Designing a minibinder for a YbaB/EbfC family protein

A proline, its rigid ring following two leucines in a loop, marks one side of the site on this target, a YbaB/EbfC family nucleoid-associated protein from Actinomycetes. Target helices bearing both nonpolar and charged side chains supply much of the rest.

Target sequence: MARADAAMVVDYERMAEQVRAVQREIAGISETSESDDGLIAATVDARGELVDLRLDPRIFRQPDSSALAAEVLHVYRDAREAAQCRAFEASAALLPRGATRAGTDLDFDPALHELDRLSRARGEDR

Starting binder, 68 residues: SELLEAFERFIRSGSPVGRFFAIQIVDLAIDEGERDAARYMIEELRKLGDEESREAAEEAERKLRARR

The predicted pose of the binder on its target:
Amino acid sequence: MARADAAMVVDYERMAEQVRAVQREIAGISETSESDDGLIAATVDARGELVDLRLDPRIFRQPDSSALAAEVLHVYRDAREAAQCRAFEASAALLPRGATRAGTDLDFDPALHELDRLSRARGEDR
Amino acid sequence: SELLEAFERFIRSGSPVGRFFAIQIVDLAIDEGERDAARYMIEELRKLGDEESREAAEEAERKLRARR
């Protein structure tokens, strides 16, 4: 029975909870960026979704729709970049040392699936 | 062994998070005295070919050689 002790010290459920905690932290991320004049603000979540857009009424006193559209895109892209940086930082504790944002797939589901499978198999043997 | 099966599942997941957990399994195998399994896992890490896996394999090899 001594050999079974090594396998039993692995806590797959705790590992899965560690991954889920990081996923929850990422799900709570939103970043807001403003235009230089403060008249436009965009809030973007970690998935890259625009979740809020604030337009100060003063922008309508100088009706330049092309300039408005360009500034909205700029502010959105700034917020999106910030949200994605925070998502990577939150995930860093679950990545091999030296991982980079550009070279890393942050899809945790394959690893989480294996952890859940291993946890269930161990639990059924109890 | 269950550790070897877990290691192979994590490596086959194909994700950096999977590699993170696979490396932890190697460390545990060494701590628990499963030296043959640990040697196999270290070699599998080397075969992946990326720098992070090679560094992890070298660190694990040093740890394995230091234990009795």
């Amino acid at each position: 029975m001594a050999r079974a002790d090594a396998a039993m010290v692995v806590d797959y459920e705790r590992m899965a909870e560690q991954v889920r905690a990081v996923q929850r932290e990422i799900a709570g991320i939103s970043e807001t960026s403003e235009s230089d004049d403060g008249l436009i603000a965009a809030t973007v979540d970690a998935r890259g979704e625009l979740v809020d857009l604030r337009l100060d009424p003063r922008i309508f006193r100088q009706p330049d729709s092309s300039a408005l559209a360009a500034e909205v895109l700029h502010v959105y892209r700034d917020a999106r970049e910030a949200a994605q940086c925070r998502a990577f930082e939150a995930s860093a504790a679950l990545l091999p040392r030296g991982a980079t944002r550009a070279g890393t797939d942050l899809d945790f589901d394959p690893a989480l699936h294996e952890l859940d499978r291993l946890s269930r198999a161990r639990g059924e043997d109890r | 062994s269950e550790l070897l099966e877990a290691f192979e599942r994590f490596i086959r997941s194909g994700s950096p998070v999977g590699r993170f957990f696979a490396i932890q399994i190697v460390d545990l195998a060494i701590d628990e005295g499963e030296r043959d399994a640990a040697r196999y896992m270290i070699e599998e890490l080397r075969k992946l070919g990326d720098e992070e896996s090679r560094e992890a394999a070298e660190e694990a090899e040093r740890k394995l050689r230091a234990r009795r």

All structures and outcomes here are computed, and none is measured in a laboratory. Each candidate is made from the running best, initially the starting binder, and compared with it.

1. Problem: What is the verdict on E2N with F20R? Solution: Detrimental, by prediction. In the starting binder, Glu2 of helix 1 hydrogen-bonds to target Tyr12 and pairs with Arg122, while Phe20 of helix 2 rests on target Leu94, Leu95 and Pro96. The candidate has no reliable placement. Losing a salt bridge or putting charge against a nonpolar patch could each be responsible.

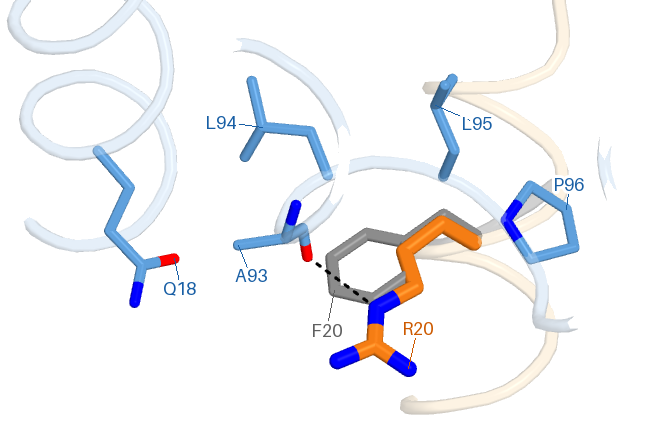
F20R is shown by target Leu94, Leu95 and Pro96, with the old side chain gray, the new one orange and target residues blue. Each close-up shows one of several predicted models, with close polar atoms joined by dashes; some don't hold up in repeat predictions, and the text doesn't count them.

2. Problem: How would F10I with S15R change engagement with the target? Solution: Predicted engagement is about the same, and the running best stays. Binder Phe10 in helix 1 lies against target Glu114, Leu115 and Leu118, whereas Ile10 meets target Leu68, Ala69 and Val72. The binder's loop residue 15 loses its faint contacts. Because the pose differs, the tie does not show that isoleucine suits the original site.

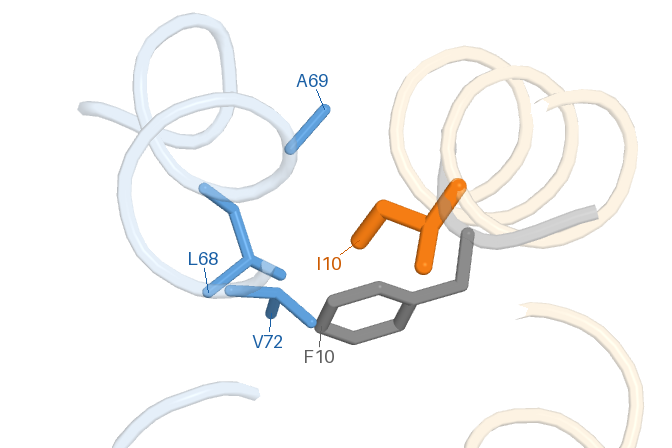
F10I is shown by target Leu68, Ala69 and Val72, with the old binder laid onto the new pose.

3. Problem: After L28V, does binding go down? Solution: No, predicted binding rises greatly, and this becomes the running best. In binder helix 2, Leu28 touches only target Val9, while Val28 touches both Val9 and Val10. The shorter, beta-branched side chain may let this nonpolar stretch of the target settle closer.

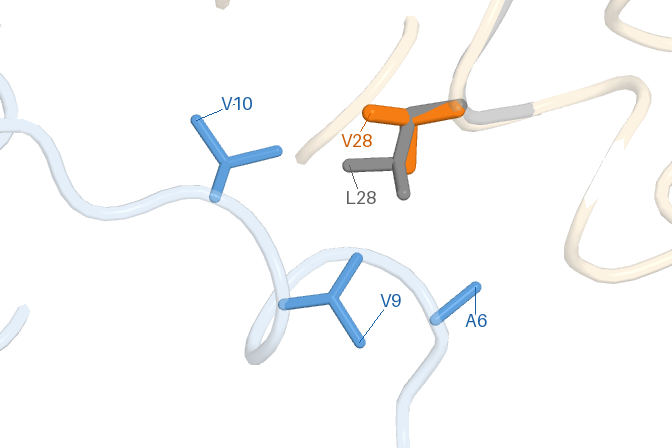
L28V is shown by target Ala6, Val9 and Val10.

4. Problem: How does R9E with F20E compare with the running best in affinity? Solution: It is predicted to fall far short. Binder Arg9 in helix 1 forms a salt bridge with target Glu114, and binder Phe20 covers the proline loop. No dependable pose remains, plausibly because one new carboxylate faces an acid and the other a nonpolar surface.

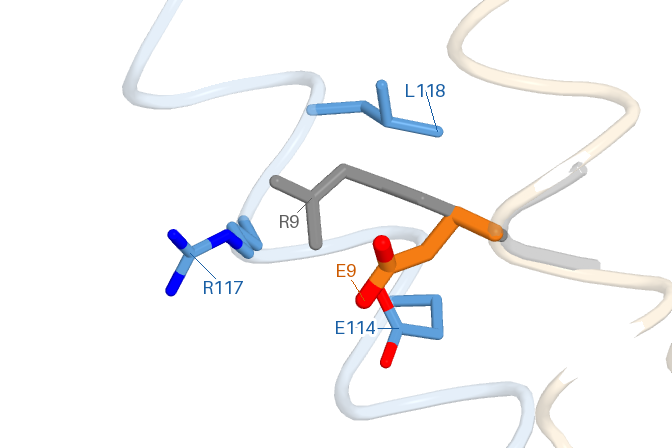
R9E is laid onto the earlier pose beside target Glu114, Arg117 and Leu118.

5. Problem: Would E2M with L3R disrupt binding? Solution: Yes, severe disruption is predicted. Binder Glu2 and Leu3 both touch target Ala7, and Glu2 also bonds with target Tyr12 and Arg122. The candidate cannot be placed with confidence. Methionine cannot keep the salt bridge and arginine adds positive charge nearby, but their effects are not separated.

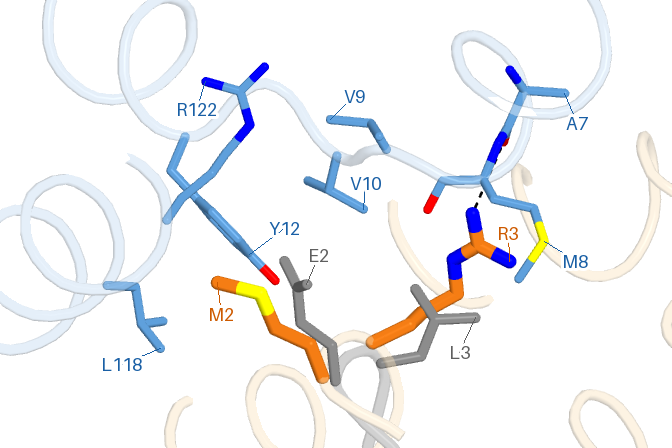
E2M and L3R are shown by target Ala7, Tyr12 and Arg122.

6. Problem: What is the verdict on S13I? Solution: Strongly detrimental, by prediction. Binder Ser13 in helix 1 sits against target Pro110, and with isoleucine no clear pose emerges. This spot probably lacks room for a larger, branched side chain.

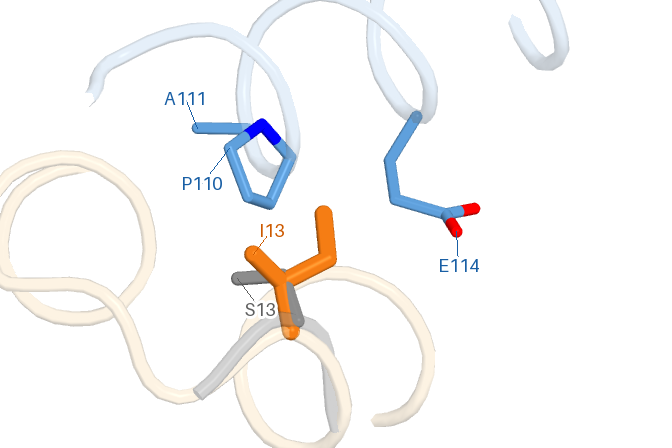
S13I is laid onto the earlier pose beside target Pro110, Ala111 and Glu114.

7. Problem: How would I25Y change engagement? Solution: It greatly weakens modelled engagement. Binder Ile25 in helix 2 makes a compact aliphatic contact with target Val10. Tyrosine leaves the placement uncertain, perhaps because its long ring and polar tip fit that space poorly.

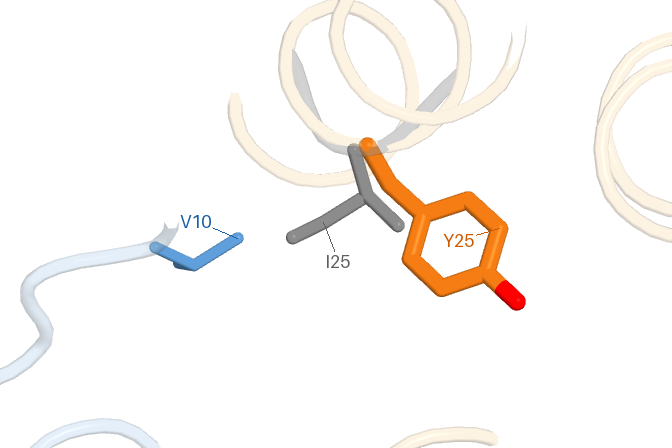
I25Y is laid onto the earlier pose beside target Val10.

8. Problem: After P16D with Q24F, does binding go down? Solution: Yes, predicted binding drops. In binder helix 2, Pro16 rests on target Thr104, while Asp16 hydrogen-bonds to it and touches Ala99. Binder Gln24 only grazes target Met15, while Phe24 lies against Met15 and Val10. The pose shifts, adding contacts with target Ala111 and Pro96 but losing those with Ala7 and the hydrogen bond to Tyr12. The contacts do not reveal which mutation is costly.

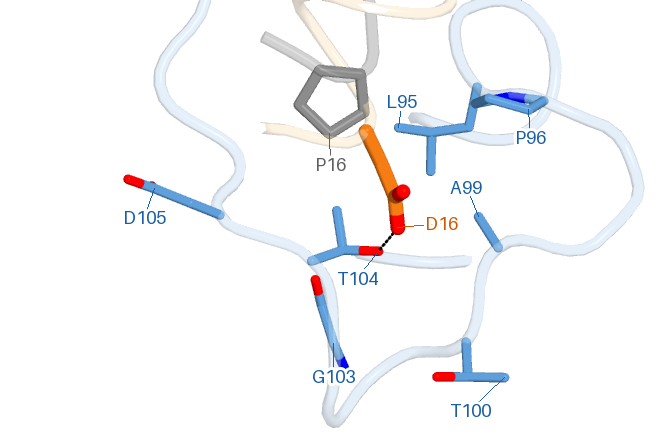
P16D is shown by target Pro96, Ala99 and Thr104.

9. Problem: How does R9T with E52V compare with the running best? Solution: Its predicted affinity falls short. Binder Thr9 still touches target Glu114 but lacks arginine's salt bridge and its reach to Arg117 and Leu118. In binder helix 4, Val52 keeps Glu52's contact with target Gly98 and adds Pro96. Binder Ala6, Phe10 and Ser13 also lose contacts, suggesting that a looser helix 1 outweighs extra packing at the loop.

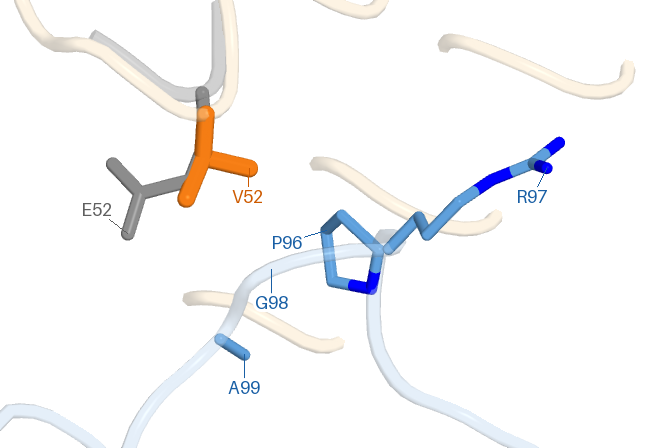
E52V is shown by target Pro96, Arg97 and Gly98.

10. Problem: Would A6K disrupt binding? Solution: Yes, predicted binding suffers badly. Binder Ala6 in helix 1 tucks its methyl group against target Tyr12 and Leu118. With lysine there is no trustworthy pose, probably because a long, charged chain cannot fit that niche.

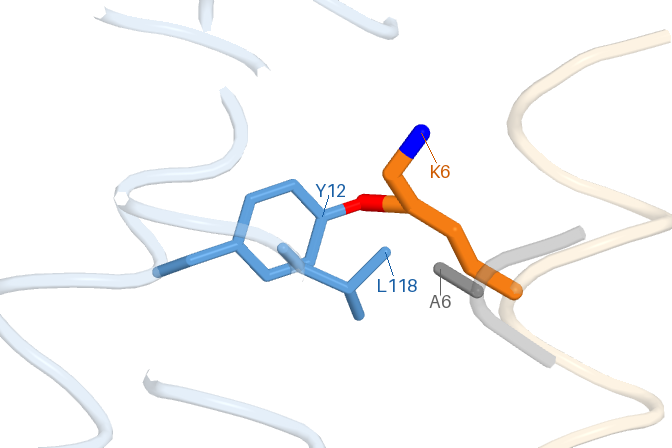
A6K is shown by target Tyr12 and Leu118.

11. Problem: What is the verdict on E52S? Solution: About neutral, by prediction, so it is not carried forward. Binder Glu52 touches target Gly98, while Ser52 merely brushes Pro96 and Arg97. The glutamate's contact seems to contribute little in this design.

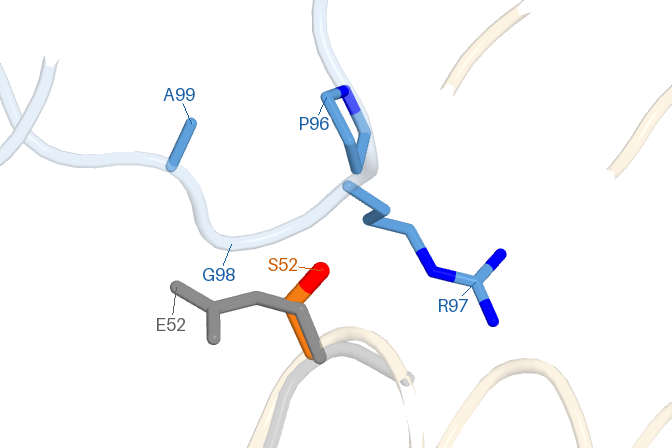
E52S is shown by target Pro96, Arg97 and Gly98.

12. Problem: How would F10Y change engagement? Solution: It sharply weakens predicted engagement. Binder Phe10 nestles against target Glu114, Leu115 and Leu118, and the tyrosine candidate has no settled pose. The only addition is a hydroxyl, which may crowd the site or be buried without a hydrogen-bond partner.

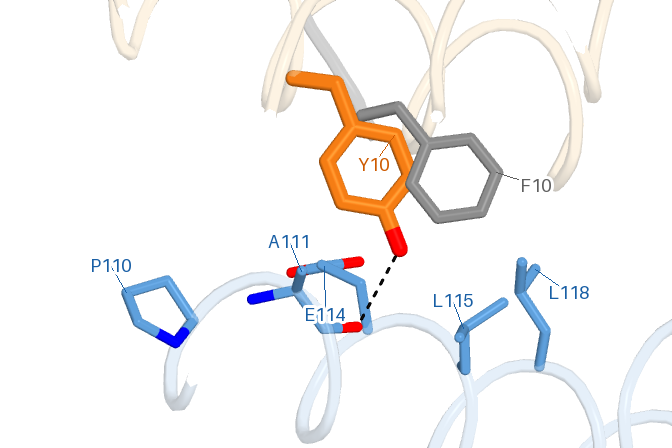
F10Y is shown by target Ala111, Glu114, Leu115 and Leu118.

13. Problem: After F21T, does binding go down? Solution: Yes, computed binding falls steeply. Binder Phe21 in helix 2 spans target Met15, Val19 and Leu115, linking helical segments far apart in sequence. Threonine gives no reliable placement and is probably too short and polar to fill this hydrophobic space.

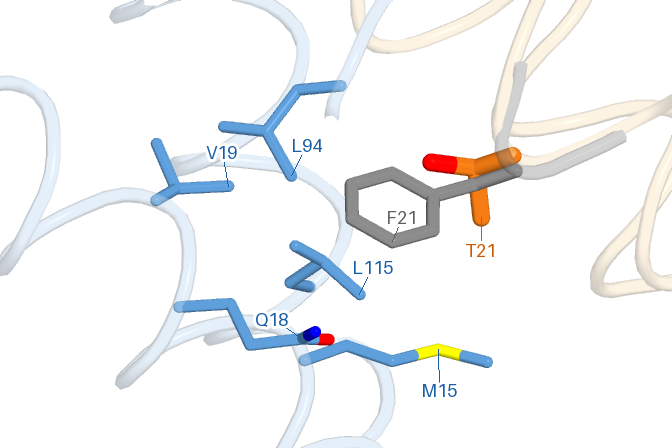
F21T is laid onto the earlier pose beside target Met15, Val19 and Leu115.

14. Problem: How does R9K compare with the running best? Solution: Its expected affinity is lower. Binder Lys9 touches target Glu114 and stays near the like charge of Arg117, but loses arginine's salt bridge and its packing with Arg117 and Leu118. Binder Glu2 also loses its hydrogen bond to target Tyr12. Positive charge alone seems insufficient without arginine's reach and broad guanidinium group.

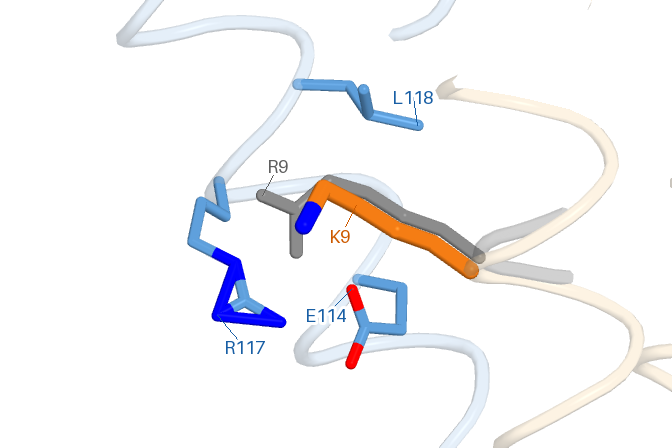
R9K is shown by target Glu114, Arg117 and Leu118.

15. Problem: Would F21D with E59Y disrupt binding? Solution: Yes, a large loss is predicted. The binder gives up Phe21's packing with target Met15, Val19 and Leu115, along with the salt bridge from its helix 4 Glu59 to target Arg97. No credible pose results. Given F21T, a charged aspartate at position 21 could be enough to explain this.

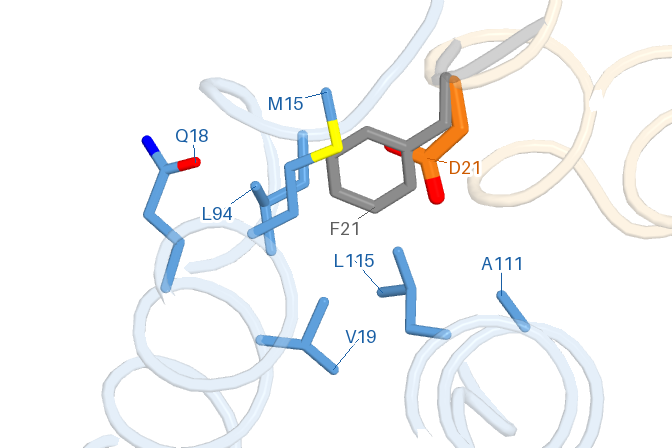
F21D is laid onto the earlier pose beside target Met15, Val19 and Leu115.

16. Problem: What is the verdict on E2N with V17R? Solution: Highly detrimental, as modelled. Binder Val17 in helix 2 sits among target Leu94, Phe108 and Ala111, and the candidate's placement is unresolved. Arginine is probably too large and charged for that pocket, though losing binder Glu2's salt bridge may contribute.

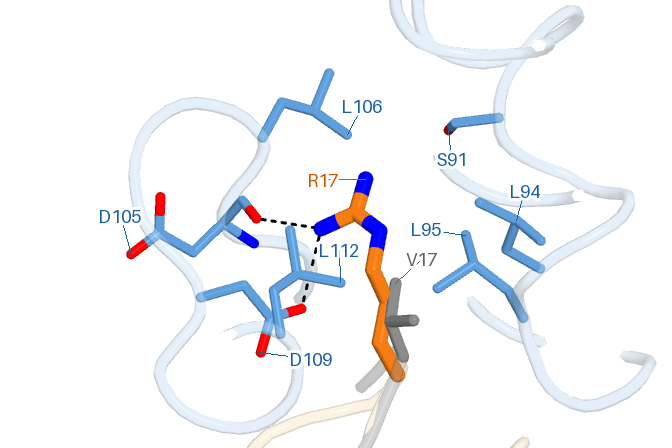
V17R is shown by target Leu94, Leu95, Asp105 and Asp109.

17. Problem: How would R9M change engagement? Solution: Predicted engagement becomes much weaker. Methionine cannot reproduce binder Arg9's salt bridge to target Glu114, and no firm pose is found. Lysine and threonine also lose that bridge yet keep a pose, so the contacts do not explain the larger drop.

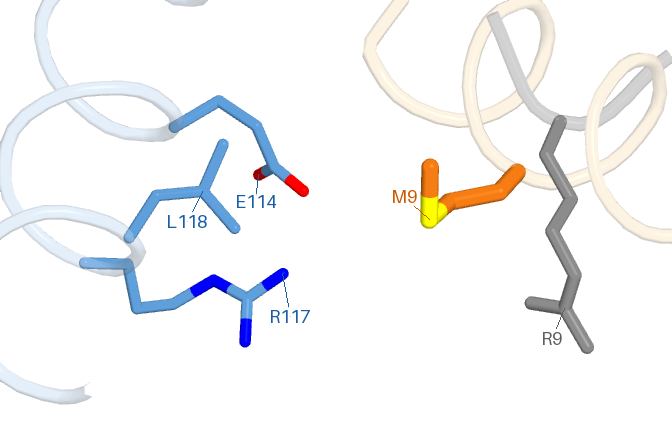
R9M is shown by target Glu114, Arg117 and Leu118.

18. Problem: After Q24W with E59M, does binding go down? Solution: No, predicted binding goes up, and both mutations enter the running best. Where binder Gln24 only grazes target Met15, Trp24 lies against Val10, Tyr12, Met15 and Leu115. Binder Met59 gives up the salt bridge to target Arg97 and makes no lasting contact. The pose shifts, moving binder Leu3 from target Ala7 to Leu118 and Arg122. The broad indole ring plausibly drives the gain by filling hydrophobic space, but neither mutation is tested alone.

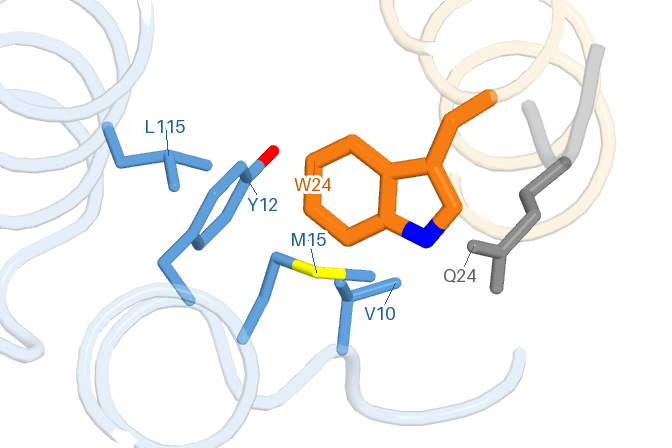
Q24W is shown by target Val10, Tyr12, Met15 and Leu115.

19. Problem: How does F20Q with E55D compare with the running best? Solution: It falls short in predicted affinity. Binder Gln20 keeps phenylalanine's contacts with target Leu94, Leu95 and Pro96 but loses Ala93. In binder helix 4, the shorter Asp55 lacks Glu55's salt bridge to target Arg97. The pose shifts too, taking binder Leu3 off target Leu118 and Arg122. Either a more polar cover for the loop or the lost charge pair could account for the decline.

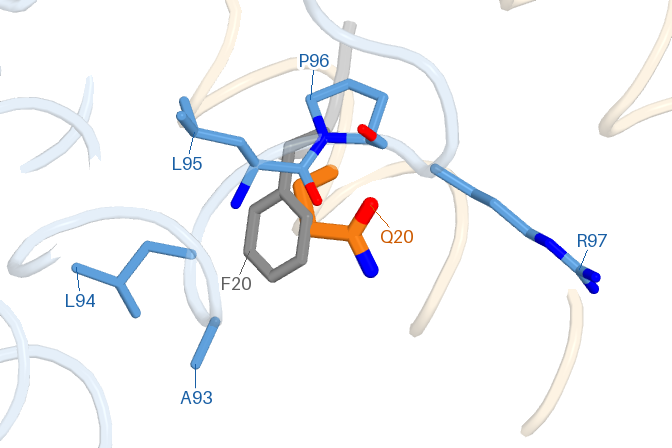
F20Q is shown by target Ala93, Leu94, Leu95 and Pro96.

The best design overall is candidate 18, carrying L28V, Q24W and E59M. It is predicted to bind far better than the start, with moderate confidence in its modelled interface.

Final sequence: SELLEAFERFIRSGSPVGRFFAIWIVDVAIDEGERDAARYMIEELRKLGDEESREAAEMAERKLRARR

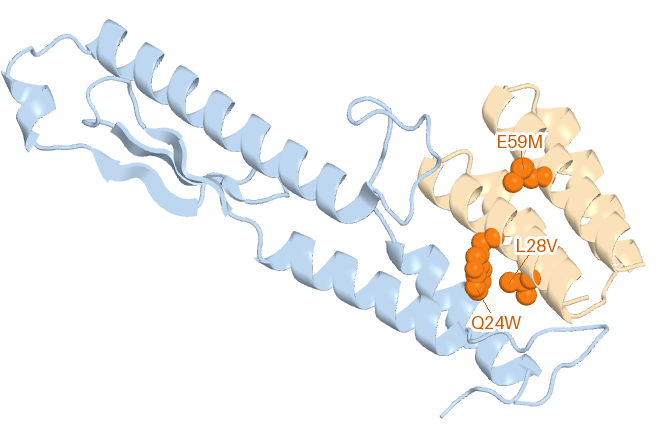
The whole final complex is shown with the target pale blue, the binder pale orange and the side chains that differ from the start as orange spheres.

The predictions favor a hydrophobic face on binder helix 2. Its Val17 sits by target Phe108, its Phe20 covers the proline loop, and its Phe21 meets target Met15 and Val19. Further along the binder, they favor tryptophan at 24 (tested only with Met59), isoleucine over tyrosine at 25, and valine over leucine at 28.

On binder helix 1, they favor small residues at 6 and 13, phenylalanine at 10 for this site, and arginine at 9 to pair with target Glu114. Binder acids complete the final model, with Glu32 and Glu34 pairing with target Arg122 and Glu55 with target Arg97, though their separate worth is untested. The changes to avoid, as predicted, are added bulk at binder positions 6, 13 and 25, a hydroxyl on Phe10, replacement of Arg9, and polar or charged side chains at 17, 20 and 21.